Minibinder design against a DUF928 domain-containing protein from Chroococcales

Target sequence: MENKSKPNPTVEENDSNRNPKKAAFNYNPPVDDAPQKGRKATAGRDDCPTVDKSLIALVPEWHLALTAEETPIFWFYIPYPFTIPQSAAIVLWDEQQNKVDEATVSITNTPGIISVRLPKTVLEIDKRYRVDFSVNCLDRNSNTSSSQPIVKSWLKRVALDNNLINELKSATTPRERYILYAANSIWYEALTELAQLRYNQSDAQQIVEDWEELLSQPEINLPELISEPIINCCRLKEN

Starting binder sequence: NPDNPFDNPKMKALYARYAEAFQKYKSGEISKAEAERQWQELDDEADVVEKEIEQLVLRRRLRNGEGPYGSSAASS

Structure prediction before any mutation:
Amino acid sequence: MENKSKPNPTVEENDSNRNPKKAAFNYNPPVDDAPQKGRKATAGRDDCPTVDKSLIALVPEWHLALTAEETPIFWFYIPYPFTIPQSAAIVLWDEQQNKVDEATVSITNTPGIISVRLPKTVLEIDKRYRVDFSVNCLDRNSNTSSSQPIVKSWLKRVALDNNLINELKSATTPRERYILYAANSIWYEALTELAQLRYNQSDAQQIVEDWEELLSQPEINLPELISEPIINCCRLKEN
Amino acid sequence: NPDNPFDNPKMKALYARYAEAFQKYKSGEISKAEAERQWQELDDEADVVEKEIEQLVLRRRLRNGEGPYGSSAASS
């Protein structure tokens, strides 16, 4: 408690490329400033069950979400206690608001954190995109809903430089890759590595701490999701 | 191109004000509560600009003979 007045000066002197083991504590946001205004759905205007938490896209609050991949994995928190399958839609838009791709996802066994991939899409380096994710809470007695909760997030694909590529090739564990991606502002791949570790090794103390530190970081600001389960329930409807 | 939010002058000005408020919060110049108040004001302003952008996109699509969602550009 006494160290509240002592910011972490050793963290300030450490280049995150030189100390990959500290990446969860040192997620470095990109210089591109685009707040993720729509990452949480507005409460109370739909046919979905009333719940305390919102539909959330797992992206930083204050910056573009960067990816190094042509087809990143997208992550969402579904707050509704669905016990029968419900439909959700994911839509990818370019900067000119043209639809690039879309898919339907079947969701059950929520609340929890889910992942979605759009396998047809090949993102272009240095291009920005908007991802819209919406949940259809249909009434059992009708196929109509009055509105759907929706979250929107902006992302950009970036090229990895050769130094980072070489460091990633030398990494021998998923946690090492998480540290490298986080230190280099690569949100989607950092989140994916850590979320998969949390799912696979949920009681490993280091992974629990990494998850808490990442979600509590001011640039991310998703502390309400720290205790939420990651679920592997939900698949794209293929073809 | 004003129907791209990253080229829209009003949206760009809002993004700069968001970033300034966040930097003041991180530096301790303003409290978390004050930052959240400023961000909410910016969110309200951004809602107006986003609706203007939506209208620009819709008018572009109508001029180009597209549907209101631009479906001819990307799908099937």

All structures and binding outcomes described here were predicted by computation, not measured.

The starting binder served as the initial template, the best design so far. The first variant combined Phe6Met and Ala74Val, both in loops. Phe6 had rested against the target's Ala34, Leu64, Glu95, Arg128 and Trp154, while Ala74 had no lasting contact. The predicted effect on binding was unfavorable. Met6 lost target Ala34 and Glu95, and Val74 stayed clear of the target. A flexible chain probably covered this patch less well than a flat ring.

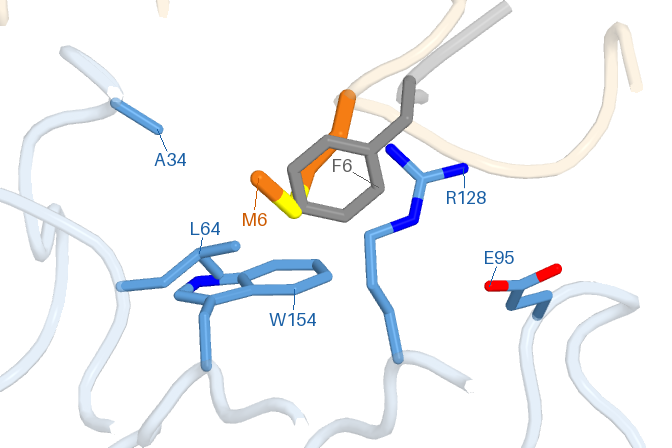
Phe6Met near target Ala34, Leu64, Glu95, Arg128 and Trp154, with the old side chain gray, the new one orange and target residues blue. Each close-up shows one of several predicted models, with close polar atoms joined by dashes; the text follows the consensus of the predictions, so the two can differ.

Pro5Tyr, Ala21Val and Tyr69Phe came next. In the loops, Pro5 had touched target Trp154 and Tyr69 had grazed target Trp93; Ala21, in helix 1, had no steady contact. The prediction was a worse binder. Tyr5 and Phe69 lay against those same tryptophans, and Val21 found no partner. The binder shifted, bringing its Asp7 near both the attractive Arg128 and the repulsive Glu95 of the target. The contacts did not single out a cause.

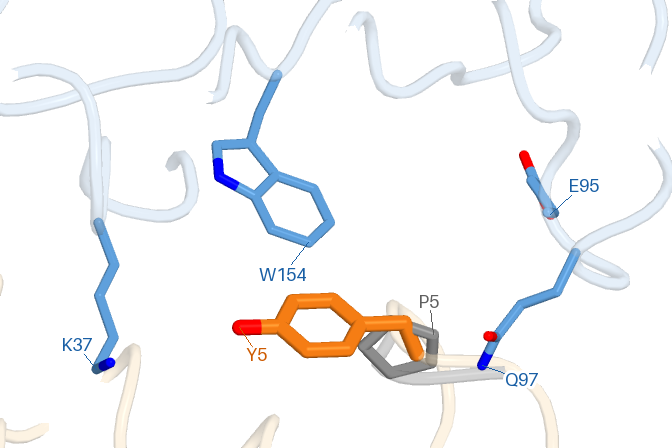
Pro5Tyr with target Lys37, Glu95, Gln97 and Trp154.

Tyr15Trp and Ala19Leu enlarged helix 1 residues that had touched target Ala34 and Pro35, and target Asp33, respectively. Adding them was expected to make binding no different, so the template stayed. The binder moved, with Trp15 reaching target Val31, Asp33, Ala34 and Trp62, and Leu19 reaching Val31. Binder residues 15 and 18 both left target Pro35, so the extra bulk seemed to trade old contacts for new ones.

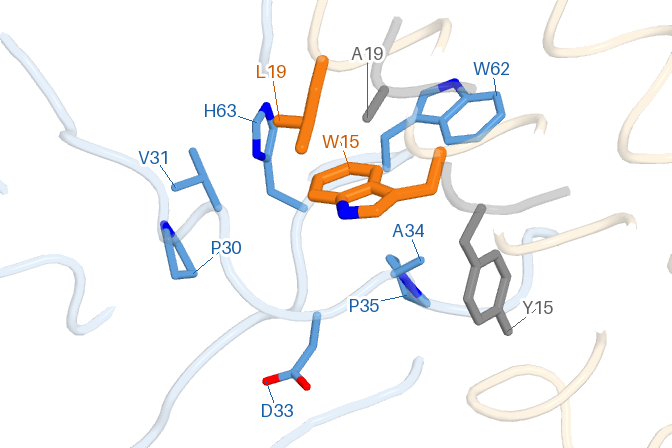
Tyr15Trp and Ala19Leu with target Val31, Asp33, Ala34, Pro35 and Trp62.

Pro5Tyr and Tyr69Phe, at the positions beside target Trp154 and Trp93, were then combined with Tyr15Phe, whose tyrosine had lain against target Ala34 and Pro35. Per the model, this probably enhanced recognition of the target, and the variant became the template. Tyr5 and Phe15 kept their predecessors' partners, while Phe69 settled against Trp93 and formed a backbone hydrogen bond with target Lys99. Phenylalanine may have suited the nonpolar Ala34 and Pro35, but the gain could equally have depended on leaving out Ala21Val.

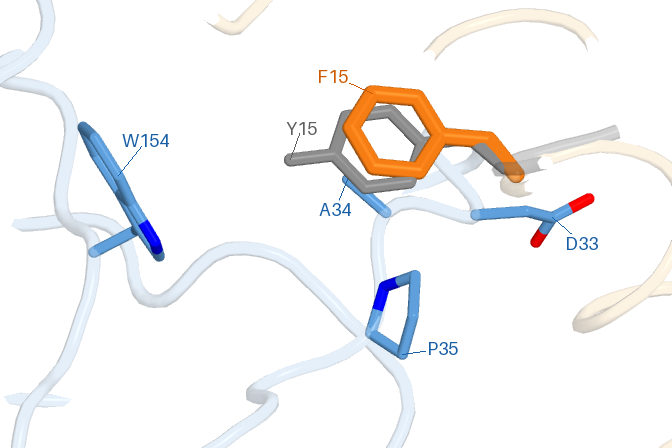
Tyr15Phe with target Asp33, Ala34, Pro35 and Trp154.

Asn4Asp and Phe22Glu introduced two negative charges. Asn4, in a loop, had hydrogen-bonded to target Glu95, and Phe22, in helix 1, had contacted target Trp62, Pro218 and Glu219. The computed effect on binding was unfavorable. The binder shifted, and Asp4 bonded to target Gln96 but sat near the like charge of Glu95. Glu22 kept Trp62 and bonded to target His63, losing Pro218 and Glu219. Charge repulsion and the missing ring probably outweighed the new hydrogen bonds.

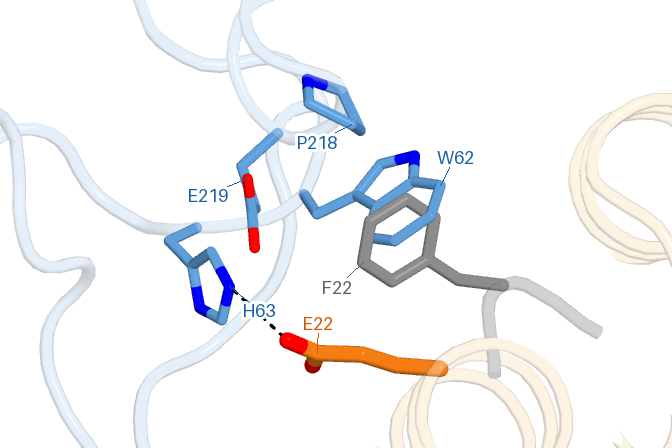
Phe22Glu with target Trp62, His63, Pro218 and Glu219.

Glu36Gln and Trp39Lys both fell in helix 2. Glu36 had made no steady contact, and Trp39 had leaned on target Trp62. The prediction was a far better binder, which became the template. Binder Gln36 hydrogen-bonded to target Glu61, while Lys39 lay along target Glu61 and Trp62 and bonded to the backbone of the target's own Gln36. Removing a negative charge and adding a positive one likely suited the acidic Glu61, though the two contributions were not separated.

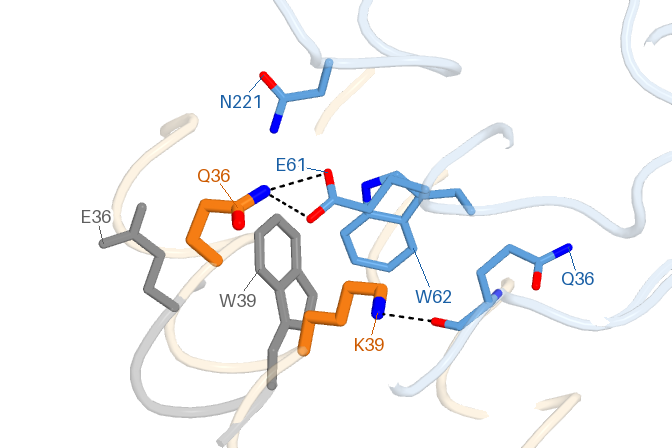
Trp39Lys and Glu36Gln with target Gln36, Glu61, Trp62 and Asn221.

Another variant carried Phe6Tyr, Tyr25Phe and Lys32Phe. Phe6 had occupied its patch around target Arg128, Tyr25 in helix 1 had touched target Pro218, and Lys32 in helix 2 had hydrogen-bonded to target Asn221. Binding was expected to be about the same, and the mutations were not kept. Tyr6 lost target Leu64 and Trp154, Phe25 held Pro218, and Phe32 lay against Pro218 and Asn221 as binder Phe22 and Lys26 left Pro218. Gains and losses apparently balanced.

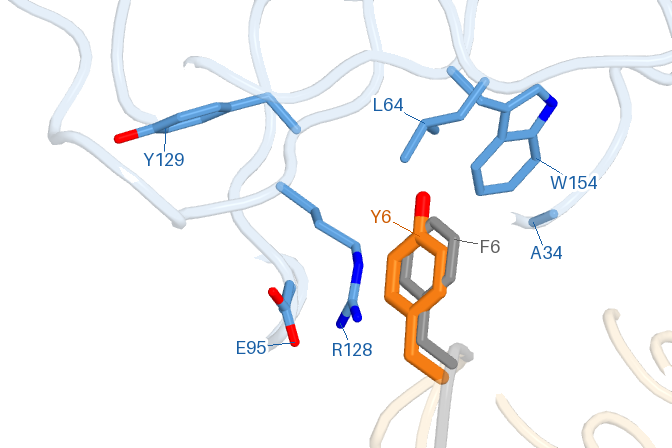
Phe6Tyr with target Ala34, Leu64, Glu95, Arg128, Tyr129 and Trp154.

Lys39Asp was paired with Phe69Tyr. Lys39 had engaged target Gln36, Glu61 and Trp62, whereas Phe69 only brushed target Gln97 in this template. According to the model, the pair probably impaired recognition severely. Asp39 lost the lysine's contacts and put a negative charge beside Glu61, and helix 1 lost contacts with target His63 and Pro218. Since Tyr69 gained contacts with target Trp93 and Lys99, the charge reversal was the likelier cause.

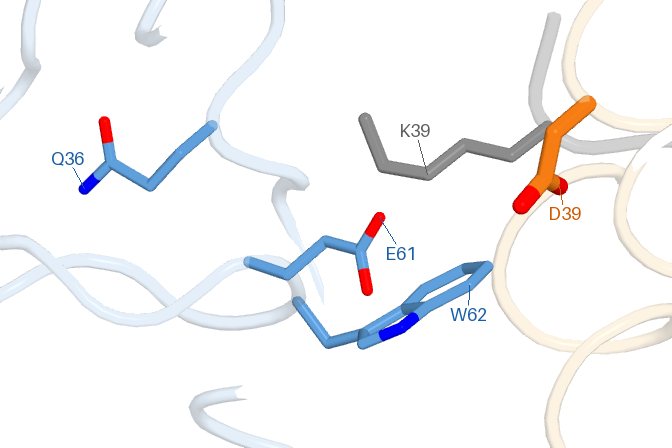
Lys39Asp with target Gln36, Glu61 and Trp62.

Tyr18Val, Lys39Arg and Ser71Leu were evaluated together. Tyr18, in helix 1, had touched target Pro35, Lys39 had sat by target Gln36, Glu61 and Trp62, and the loop residue Ser71 had no steady partner. The predicted effect was neutral, leaving the template unchanged. Arg39 hydrogen-bonded to the target backbone at Gln36 and Glu61 and still touched Trp62, suggesting that either long, positive side chain could serve. Val18 reached Pro35 and Trp62, and Leu71 remained unengaged.

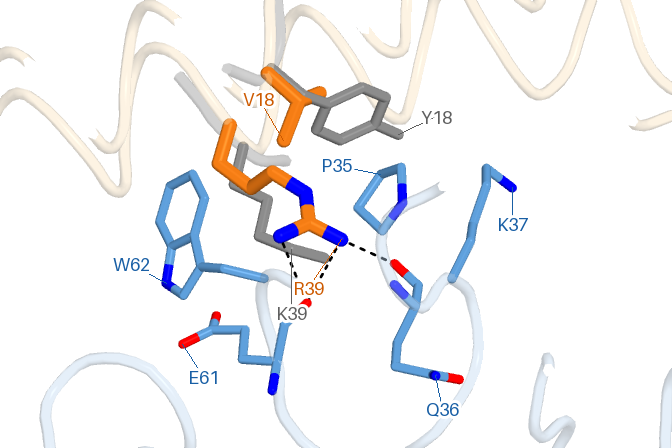
Lys39Arg and Tyr18Val with target Pro35, Gln36, Lys37, Glu61 and Trp62.

Phe6Met and Lys39Asp, at the sites facing target Arg128 and Glu61, were joined by Arg61Lys in helix 2. Binder Arg61 had hydrogen-bonded to the backbone of target Gln96 and Gln97. The prediction was a far worse binder. Met6 retained only Arg128 and Trp154, Asp39 again faced the like charge of Glu61, and Lys61 bonded only to Gln97. All three could have contributed, although the large drop echoed the earlier variant with Asp39.

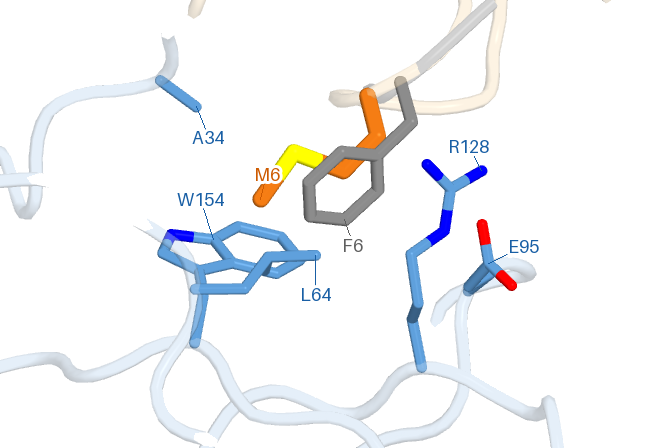
Phe6Met with target Ala34, Leu64, Glu95, Arg128 and Trp154.

Asp7Gly changed a loop residue with no steady contact, and Ala46Ile enlarged a helix 2 residue lying against target Lys37. Adding them was expected to weaken binding. Ile46 still touched Lys37 and Gly7 found no partner, while binder Phe22 and Lys26 lost target Pro218. The contacts offered no clear explanation, but glycine may have loosened the loop, or isoleucine may have crowded Lys37.

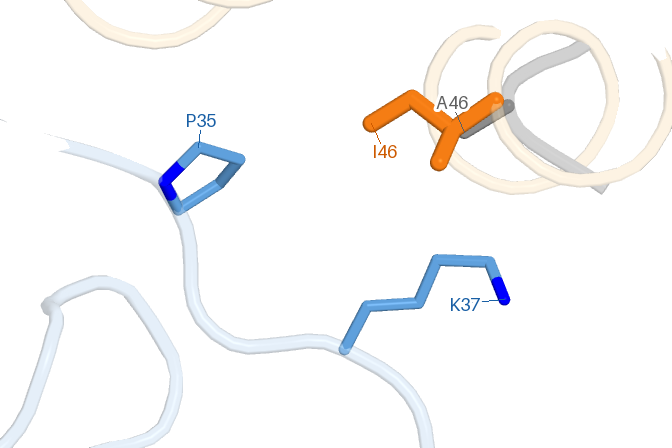
Ala46Ile with target Pro35 and Lys37.

Phe6Trp and Tyr18Glu replaced the ring facing the target's Arg128 patch and the ring beside target Pro35. Per the model, they probably left recognition intact, and the template was retained. Trp6 kept target Glu95, Arg128 and Trp154 and added Tyr129, but gave up Ala34 and Leu64. Glu18 still touched Pro35. Position 6 thus appeared to accept different aromatic rings, while position 18 seemed not to need one.

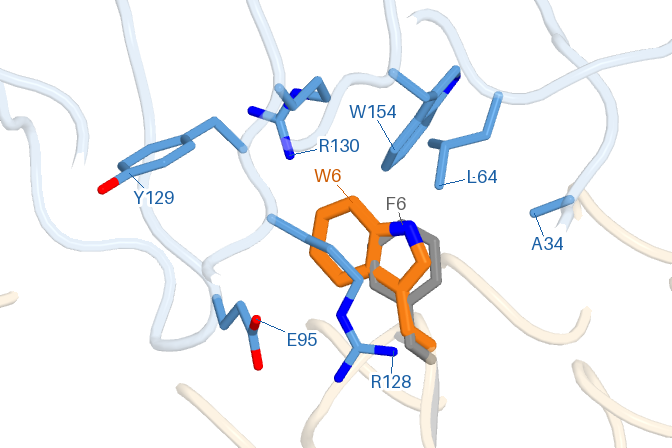
Phe6Trp with target Ala34, Leu64, Glu95, Arg128, Tyr129, Arg130 and Trp154.

Tyr25Met was evaluated with Arg60Tyr. Tyr25 had rested on target Pro218, and Arg60, in helix 2, had hydrogen-bonded to the backbone of target Gln96. The computed effect on binding was neutral, and neither mutation was carried forward. Met25 only skimmed target Trp62 and Pro218, and Tyr60 made no steady contact, suggesting that the original interactions contributed little.

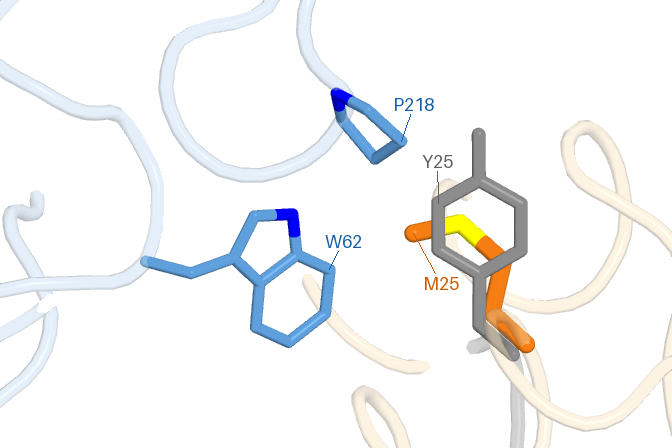
Tyr25Met with target Trp62 and Pro218.

Phe22Tyr and Gln36Ser followed. Phe22 had contacted target Trp62, His63, Pro218 and Glu219, and binder Gln36 had bonded to target Glu61. The prediction was no real change in binding, so the template stood. Tyr22 lost Pro218 but hydrogen-bonded to Glu219, while Ser36 had no steady partner. Either the new bond made up for the lost one, or the glutamine's bond had mattered little.

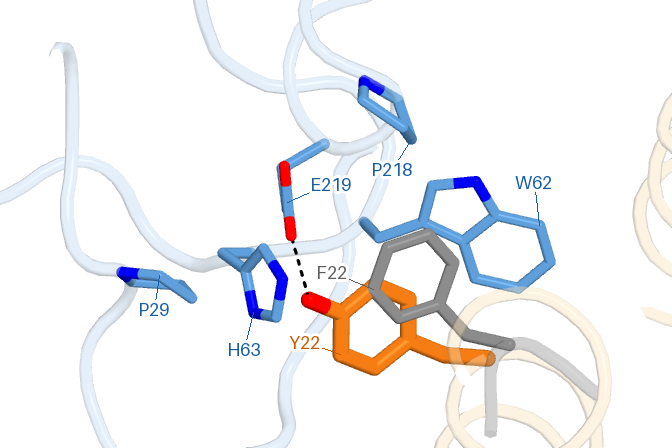
Phe22Tyr with target Trp62, His63, Pro218 and Glu219.

Phe15Thr and Asp47Asn altered the ring against target Ala34 and Pro35 and a helix 2 salt bridge to target Lys37. Adding them was expected to make little difference to binding, and they were not adopted. Thr15 touched only Pro35, and Asn47 held Lys37 through a hydrogen bond. Neither the ring nor the charge seemed essential, although a new salt bridge from binder Asp7 to target Arg128 may have compensated.

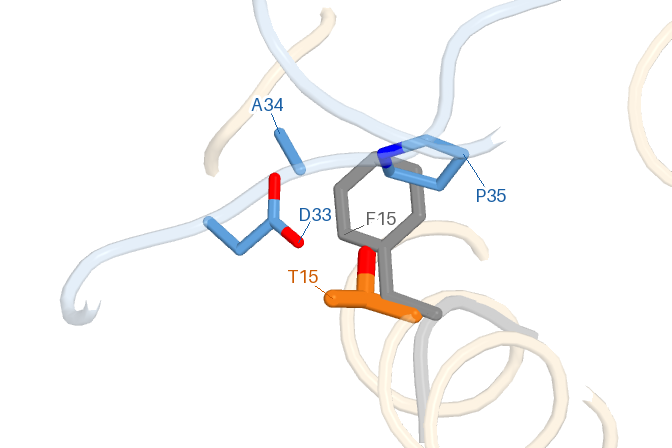
Phe15Thr with target Asp33, Ala34 and Pro35.

The best design overall carried Pro5Tyr, Tyr15Phe, Glu36Gln, Trp39Lys and Tyr69Phe. It was predicted to bind far better than the starting binder, with a confidently modelled interface.

Final binder sequence: NPDNYFDNPKMKALFARYAEAFQKYKSGEISKAEAQRQKQELDDEADVVEKEIEQLVLRRRLRNGEGPFGSSAASS

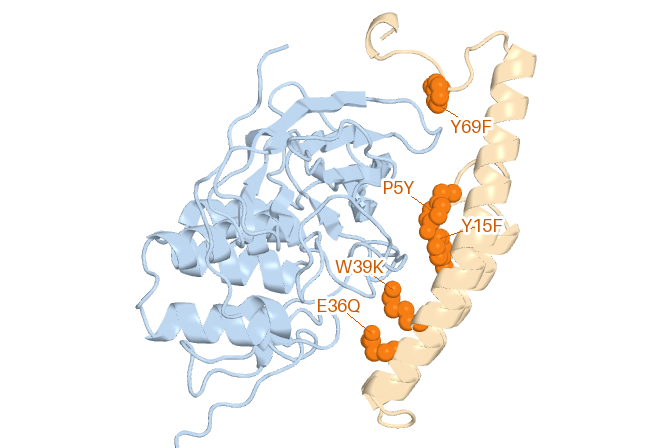
The final complex, with the target pale blue, the binder pale orange and side chains that differ from the start as orange spheres.

The predictions most clearly favored a long, positive side chain, lysine or arginine, at binder position 39 beside target Glu61 and Trp62, with a neutral residue at 36. They also favored aromatic rings at position 6, against target Glu95, Arg128 and their neighbors, and at 22, against target Trp62, His63 and Glu219. Helix 2 held target Lys37 through Asp43, Ala46, Asp47 and Glu50, and the target backbone at Gln96 and Gln97 through Arg61. Binder positions 15, 18, 25, 47 and 60 appeared more tolerant.

The main thing to avoid was negative charge facing the target's acidic residues, above all at binder position 39 and probably at 4 and 22. Methionine at 6, glycine at 7, valine at 21 and isoleucine at 46 also appeared only in variants predicted to bind worse, though none was tested alone.